Scientist: The target is CipC-like antibiotic response protein: MGFFDDDSHQARAHQEYHNLDHSNEEHKSKFSHELVAGAASWESMRAYEHHCEKNGKPASHAHAKELLAGFAGAFVDKEFESKGLDFLDKERAKHHAKQQVEEASRREYY

The starting nanobody is: EVQLVESGGGLVQPGGSLRLSCAASGITFDMYSMGWFRQAPGQEREFVALIKNGGDGTDYSDSAKGRFTISRDNAKNTVYLQMNSLKPEDTGVYFCAAMVFGTTADDFTDADYWGQGTQVTVSS

Here is the predicted structure of the unmutated complex.
């Protein structure tokens, strides 16, 4: 079990997001910056876990936050690029994803 | 749910060709380096080929060089292995693997996700 439980908002968002077909016009209305952010947060925390298994845990929460923000931003950027989500607010999605991973990582340091 | 599903395996004569596919779902595919591994009966899983997430960077095992070509289609979330000049020694189960930020074959020993495999049999 990673940072997010199977019942978390992020786990549900990830599942819902990847069940949508971005090329289906009826599905476009179901995409939101919150959905993308939740999905990206989940994937970012998993990437962070694997990074830490390989490279060790960052020395401080500040360094962990910078790393996680980078992952979250990259995952959102790539999803917007690959799925053509120009109809959504990418910067809001990135902000929300970064917020979620920062909040989740805080429990490890405090 | 993350899934890697291999396909394209089968029975082929020596000297023949096969093209394997691995369709990925549940990941931001462009963020992942992708790899192919194979396992013959009674042997450990061995590296075949990898392709990096951010560019045209590829790497091959000595046995694959010159005969196999790895490629990817990010629009289809799919990685391919074109296998030419197949030999009986290439027989085995071929597995797809995904590793975020993976850059070397050694990185993939701890890959994030693995497929279930597709059988390739090279026999007369």
């Amino acid at each position: 079990m990673g940072f997010f439980d199977d019942d978390s908002h992020q786990a549900r968002a990830h599942q819902e997001y990847h069940n949508l077909d971005h090329s289906n016009e009826e599905h476009k209305s179901k995409f939101s910056h919150e959905l993308v952010a939740g999905a990206a947060s989940w994937e970012s925390m998993r990437a962070y876990e694997h990074h830490c298994e390989k490279n060790g845990k960052p020395a401080s929460h500040a360094h962990a936050k910078e790393l996680l923000a980078g992952f979250a931003g990259a995952f959102v950027d790539k999803e917007f690029e690959s799925k053509g989500l120009d109809f959504l607010d990418k910067e809001r999605a990135k902000h929300h994803a970064k917020q979620q991973v920062e909040e989740a990582s805080r429990r490890e340091y405090y | 749910e993350v899934q890697l599903v291999e396909s394209g395996g089968g029975l082929v004569q020596p000297g023949g060709s096969l093209r394997l596919s691995c369709a990925a779902s549940g990941i931001t595919f462009d963020m992942y380096s992708m790899g192919w591994f194979r396992q013959a009966p009674g042997q450990e899983r061995e590296f075949v080929a990898l392709i990096k997430n951010g560019g045209d960077g590829t790497d091959y095992s000595d046995s694959a060089k010159g005969r196999f070509t790895i490629s990817r289609d990010n629009a289809k979330n799919t990685v391919y292995l074109q296998m030419n000049s197949l030999k009986p020694e290439d027989t085995g189960v071929y597995f797809c693997a995904a590793m975020v930020f993976g850059t070397t074959a050694d990185d993939f020993t701890d890959a994030d996700y693995w497929g279930q495999g597709t059988q390739v049999t090279v026999s007369s």

Where do they meet?

Colleague: On the target's helices. The binder's CDR1 loop covers target Glu43, Phe75, Lys78 and Glu79, while CDR3 reaches target Ala47, His50, Lys54 and Phe71. Numbering is sequential along each chain, not by an antibody scheme. None of these binders has been made or assayed, so structures and outcomes are all predictions.

Scientist: What does the first round do, with phenylalanine in place of binder Ile27 and tyrosine in place of Met31?

Colleague: It is predicted to weaken binding greatly. Ile27 only grazes the target, while Met31 rests against target Ala74, Phe75 and Lys78. The rings may be too bulky, but no reliable pose emerges to show it.

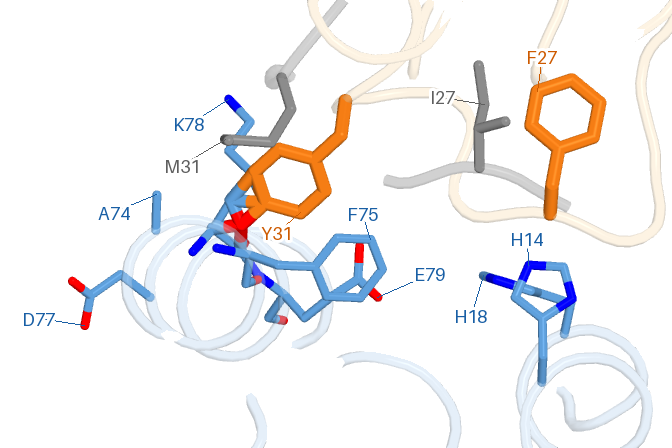
Phenylalanine and tyrosine in place of Ile27 and Met31 near target His18 and Phe75, with old side chains gray, new ones orange and target residues blue. These views use one predicted model apiece and draw its polar contacts as dashes; the text goes by what most predictions agree on, which may be fewer bonds.

Scientist: And lysine in place of Thr28?

Colleague: Predicted binding weakens sharply. Thr28 hydrogen-bonds to target Glu43 and Glu79 and lies against Phe75. Lysine's placement is uncertain, but nearby acids apparently aren't enough to accommodate its charge.

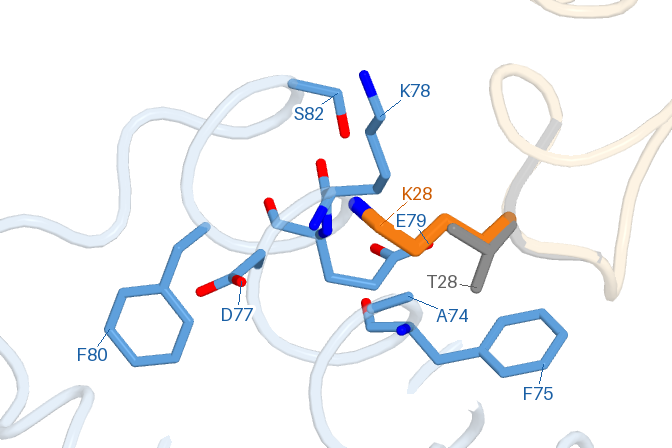
Lysine in place of Thr28, overlaid on the earlier pose near target Phe75 and Glu79.

Scientist: What about aspartate in place of Met31, with methionine in place of Phe101?

Colleague: Together they are predicted to weaken binding severely, leaving no dependable pose. Met31 contacts target Phe75, and binder Phe101 contacts target Phe71. A charge may suit that greasy surface poorly, though neither substitution is isolated.

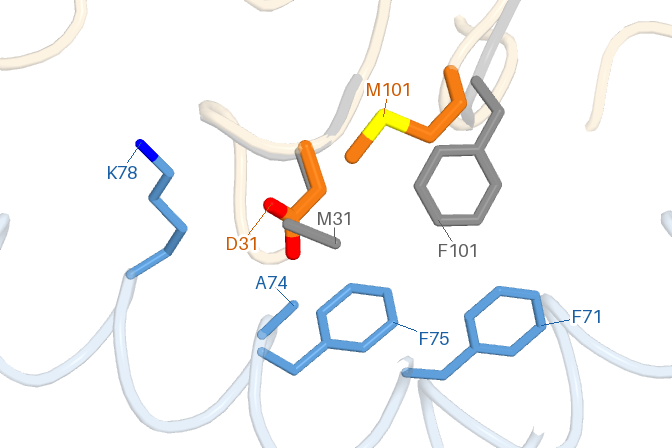
Aspartate and methionine in place of Met31 and Phe101, overlaid on the earlier pose near target Phe71 and Phe75.

Scientist: Phenylalanine in place of Ile27, now with isoleucine in place of Met31?

Colleague: Modelled binding again weakens greatly, without a trustworthy pose. Branched isoleucine may fit worse than flexible methionine, or the phenylalanine may be responsible.

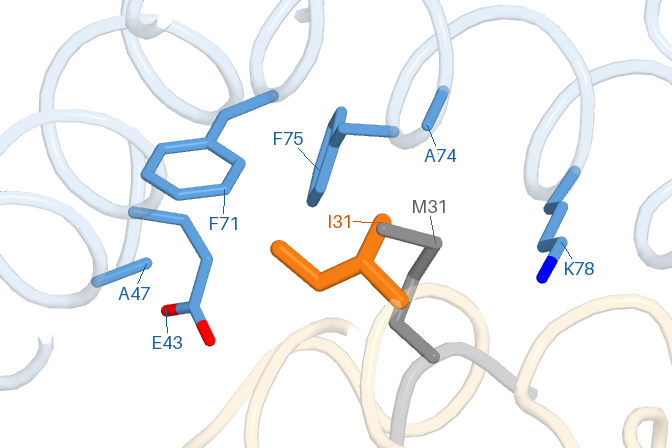
Isoleucine in place of Met31 near target Ala74, Phe75 and Lys78.

Scientist: How about arginine in place of Gly26 and serine in place of Asp30?

Colleague: This pair is predicted to strengthen binding and becomes the running best. Arginine keeps glycine's backbone hydrogen bond to target His14, lies against His18, and hydrogen-bonds to Asn19 and the Gln15 backbone. Serine largely gives up aspartate's contact with target Lys78. Arginine's reach plausibly helps, though the two share the credit.

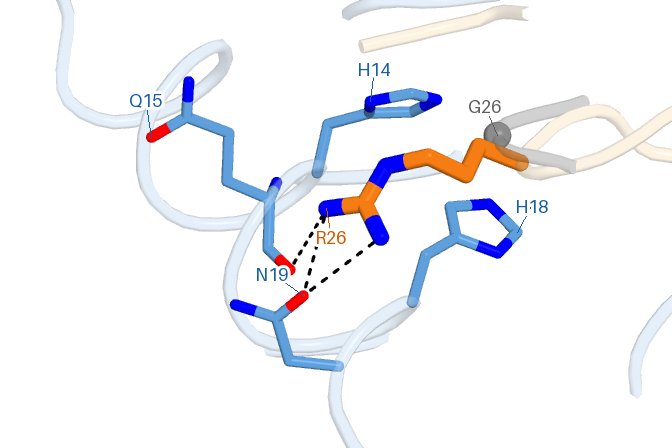
Arginine in place of Gly26 near target His14, Gln15, His18 and Asn19.

Scientist: And methionine in place of Thr28?

Colleague: Predicted binding strengthens greatly, so it is carried forward. Threonine's side-chain hydrogen bonds go, but the backbone bond to target Glu43 stays, and methionine reaches target Tyr17, Ala39 and Ala40. It seems to fill a pocket that threonine cannot. The pose also shifts, letting binder framework residues Asn74 and Asn77 hydrogen-bond to target Lys83.

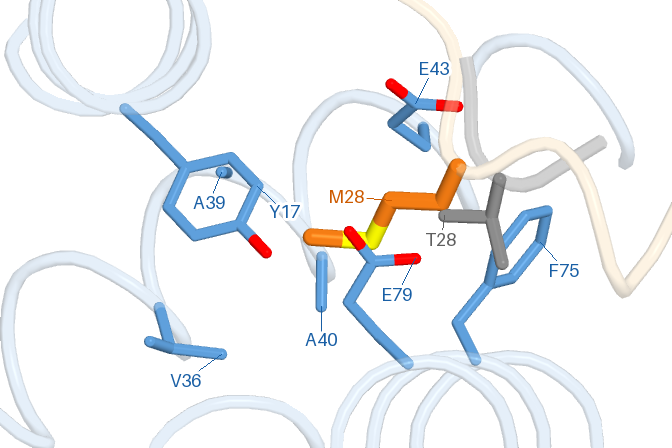
Methionine in place of Thr28 near target Tyr17, Ala39, Ala40 and Phe75.

Scientist: What of asparagine in place of Met28, with arginine in place of Ser30?

Colleague: They are predicted to weaken binding drastically, and no pose is convincing. Short, polar asparagine probably cannot replace methionine's packing, while arginine might disturb serine's hydrogen bond to the target Lys78 backbone.

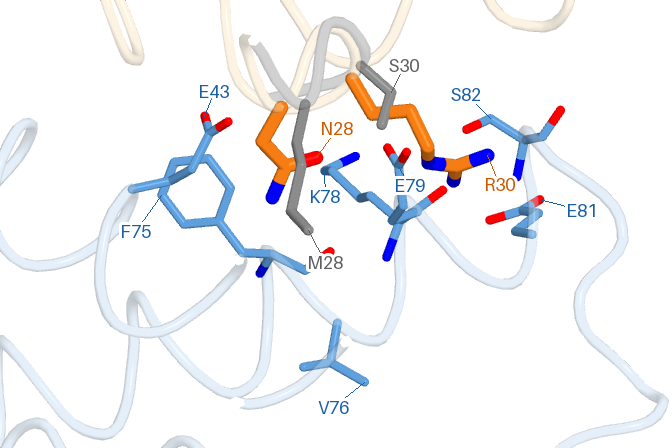
Asparagine and arginine in place of Met28 and Ser30, overlaid on the earlier pose near target Phe75 and Lys78.

Scientist: In CDR3, valine in place of Phe101 and glutamine in place of Asp112?

Colleague: Computed binding strengthens, and both join the running best. Valine keeps the contact with target Phe71 and adds His51. Glutamine stays against target His50 but loses aspartate's salt bridge to Lys54. Binder Val100 also gains target Phe71, so better nonpolar packing may outweigh the lost charge pair.

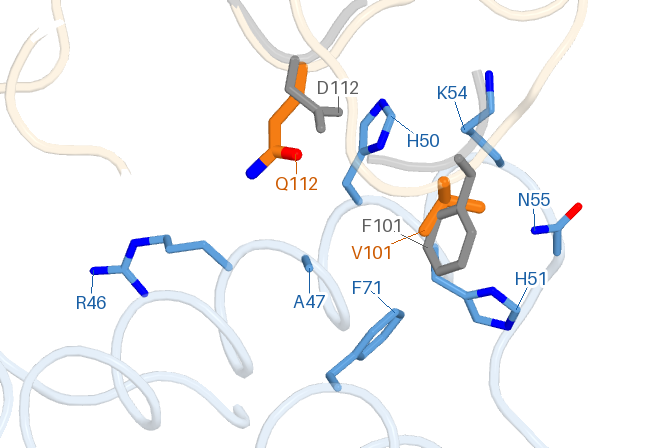
Valine and glutamine in place of Phe101 and Asp112 near target His50, His51, Lys54 and Phe71.

Scientist: Tyrosine in place of Asp110?

Colleague: That is predicted to weaken binding. The backbone hydrogen bond to target His50 persists, tyrosine leans on target Lys54, and binder Asp107 trades its backbone bond to that lysine for a salt bridge. These contacts don't explain the decline.

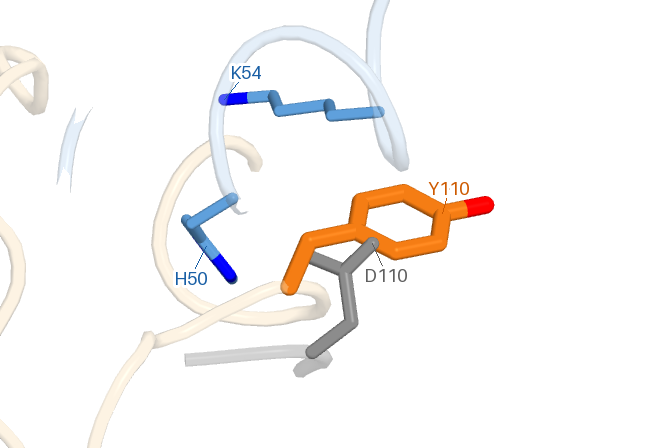
Tyrosine in place of Asp110 near target His50 and Lys54.

Scientist: What about leucine in place of both Ala111 and Gln112?

Colleague: Expected binding weakens greatly. Both positions meet target His50 much as before, but binder Val101 loses target His51 and Phe71, suggesting that the leucines unsettle the loop.

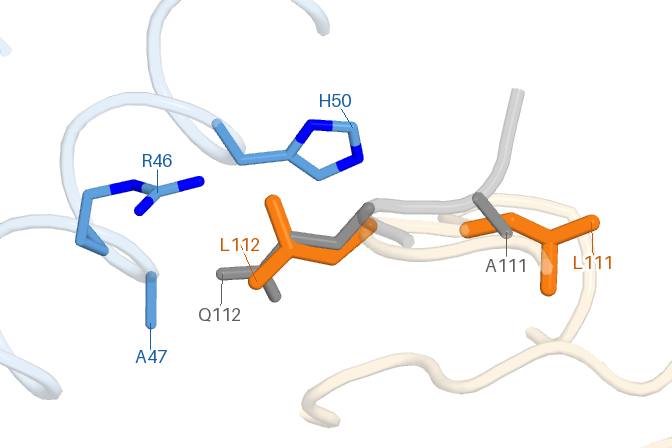
Leucines in place of Ala111 and Gln112 near target Arg46 and His50.

Scientist: And in CDR2, aspartate in place of Gly54?

Colleague: Predicted binding is essentially unchanged, and the running best stands. Glycine only brushes target Lys78 and aspartate makes no lasting contact, so the position seems peripheral.

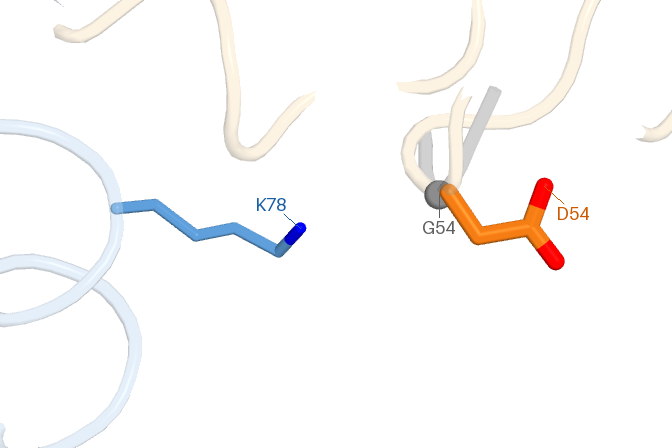
Aspartate in place of Gly54 near target Lys78.

Scientist: How does the round with isoleucine in place of Ser30 and tryptophan in place of Tyr32 go?

Colleague: It is predicted to weaken binding substantially. Isoleucine touches target Lys78 and Ser82 but lacks serine's hydrogen bond. Tryptophan loses tyrosine's hydrogen bond to target Glu43 and most of its contact with Phe75. Added bulk apparently cannot replace those interactions.

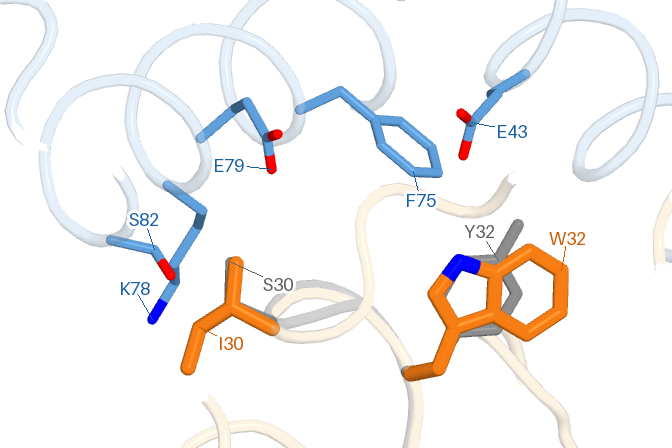
Isoleucine and tryptophan in place of Ser30 and Tyr32 near target Glu43, Phe75 and Lys78.

Scientist: Threonine in place of Phe29?

Colleague: Modelled binding weakens severely, with no reliable pose. Phe29 scarcely reaches target Glu79, so direct contacts don't explain it. The ring may support CDR1 from within.

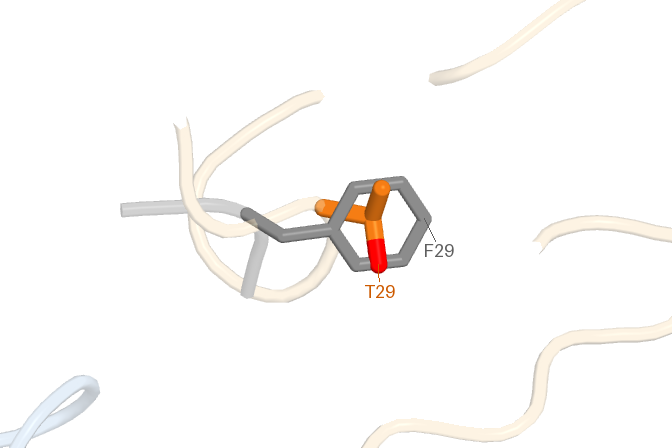
Threonine in place of Phe29, overlaid on the earlier pose with no target residue close enough to draw.

Scientist: And isoleucine in place of Tyr32?

Colleague: This alone is predicted to weaken binding greatly. Isoleucine holds neither target Glu43 nor Phe75, suggesting that tyrosine's combination of hydroxyl and ring matters.

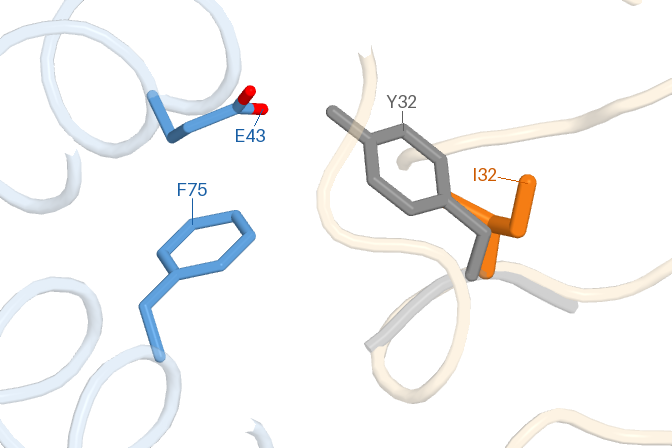
Isoleucine in place of Tyr32 near target Glu43 and Phe75.

Scientist: What about leucine in place of Met28 and isoleucine in place of Met31?

Colleague: Predicted binding weakens sharply. Most contacts survive, but position 28 loses target Ala39 and position 31 loses target Lys78. Branched chains may lack methionine's reach, though the blame cannot be divided.

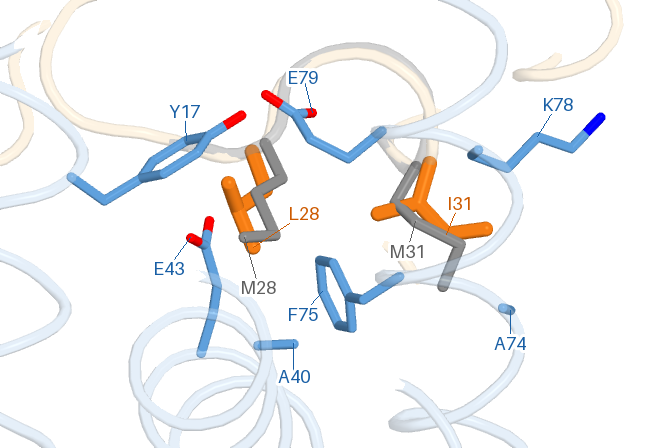
Leucine and isoleucine in place of Met28 and Met31 near target Tyr17, Phe75 and Lys78.

Scientist: Tyrosine in place of Met28, with tryptophan in place of Tyr113?

Colleague: The pair is predicted to weaken binding greatly, and its pose is uncertain. Binder Tyr113 only skims target Arg46, so I suspect the rigid ring in methionine's pocket, though either substitution could contribute.

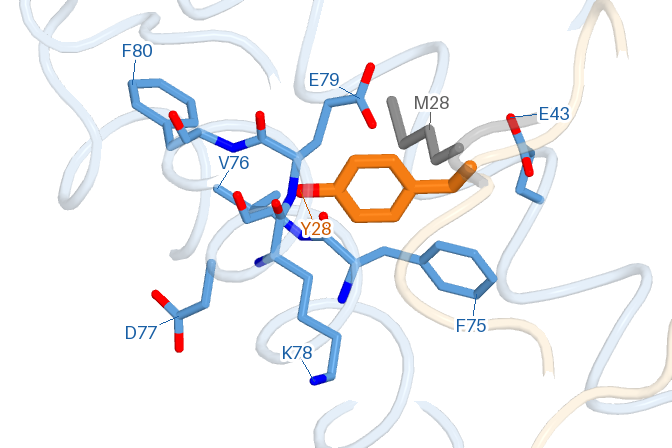
Tyrosine in place of Met28, overlaid on the earlier pose near target Glu43, Phe75 and Glu79.

Scientist: Which design ranks highest overall?

Colleague: The one carrying Arg26, Met28, Ser30, Val101 and Gln112, predicted to bind far more strongly than the start: EVQLVESGGGLVQPGGSLRLSCAASRIMFSMYSMGWFRQAPGQEREFVALIKNGGDGTDYSDSAKGRFTISRDNAKNTVYLQMNSLKPEDTGVYFCAAMVVGTTADDFTDAQYWGQGTQVTVSS

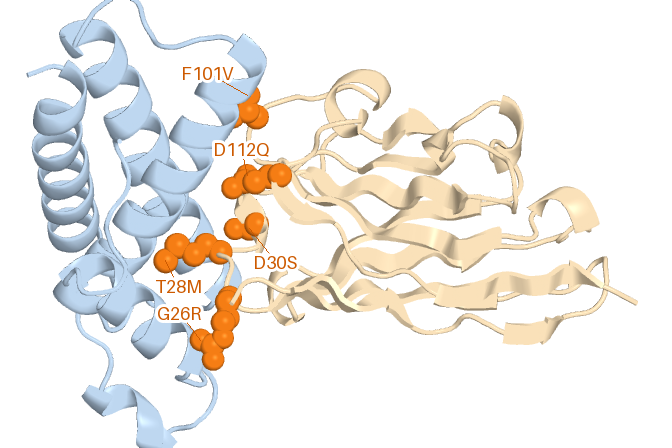
The whole final complex, with the target pale blue, the binder pale orange and side chains that differ from the start as orange spheres.

Scientist: So what does this target want from a binder?

Colleague: Most clearly, the predictions favor a long, flexible, nonpolar side chain at binder position 28, reaching target Tyr17, Ala39 and Ala40. They also favor keeping Met31 against target Phe75, Tyr32 bonded to target Glu43, and Phe29 as a likely loop support. Paired substitutions support a long hydrogen-bond donor at 26 with small, polar serine at 30, and compact, nonpolar valine at 101 with neutral glutamine at 112.

They disfavor lysine at 28, isoleucine at 32, tyrosine at 110 and leucines together at 111 and 112. Every variant replacing either methionine with a branched, aromatic or polar residue also ranks far lower, though always alongside another substitution. Shape appears to matter here as much as hydrophobicity.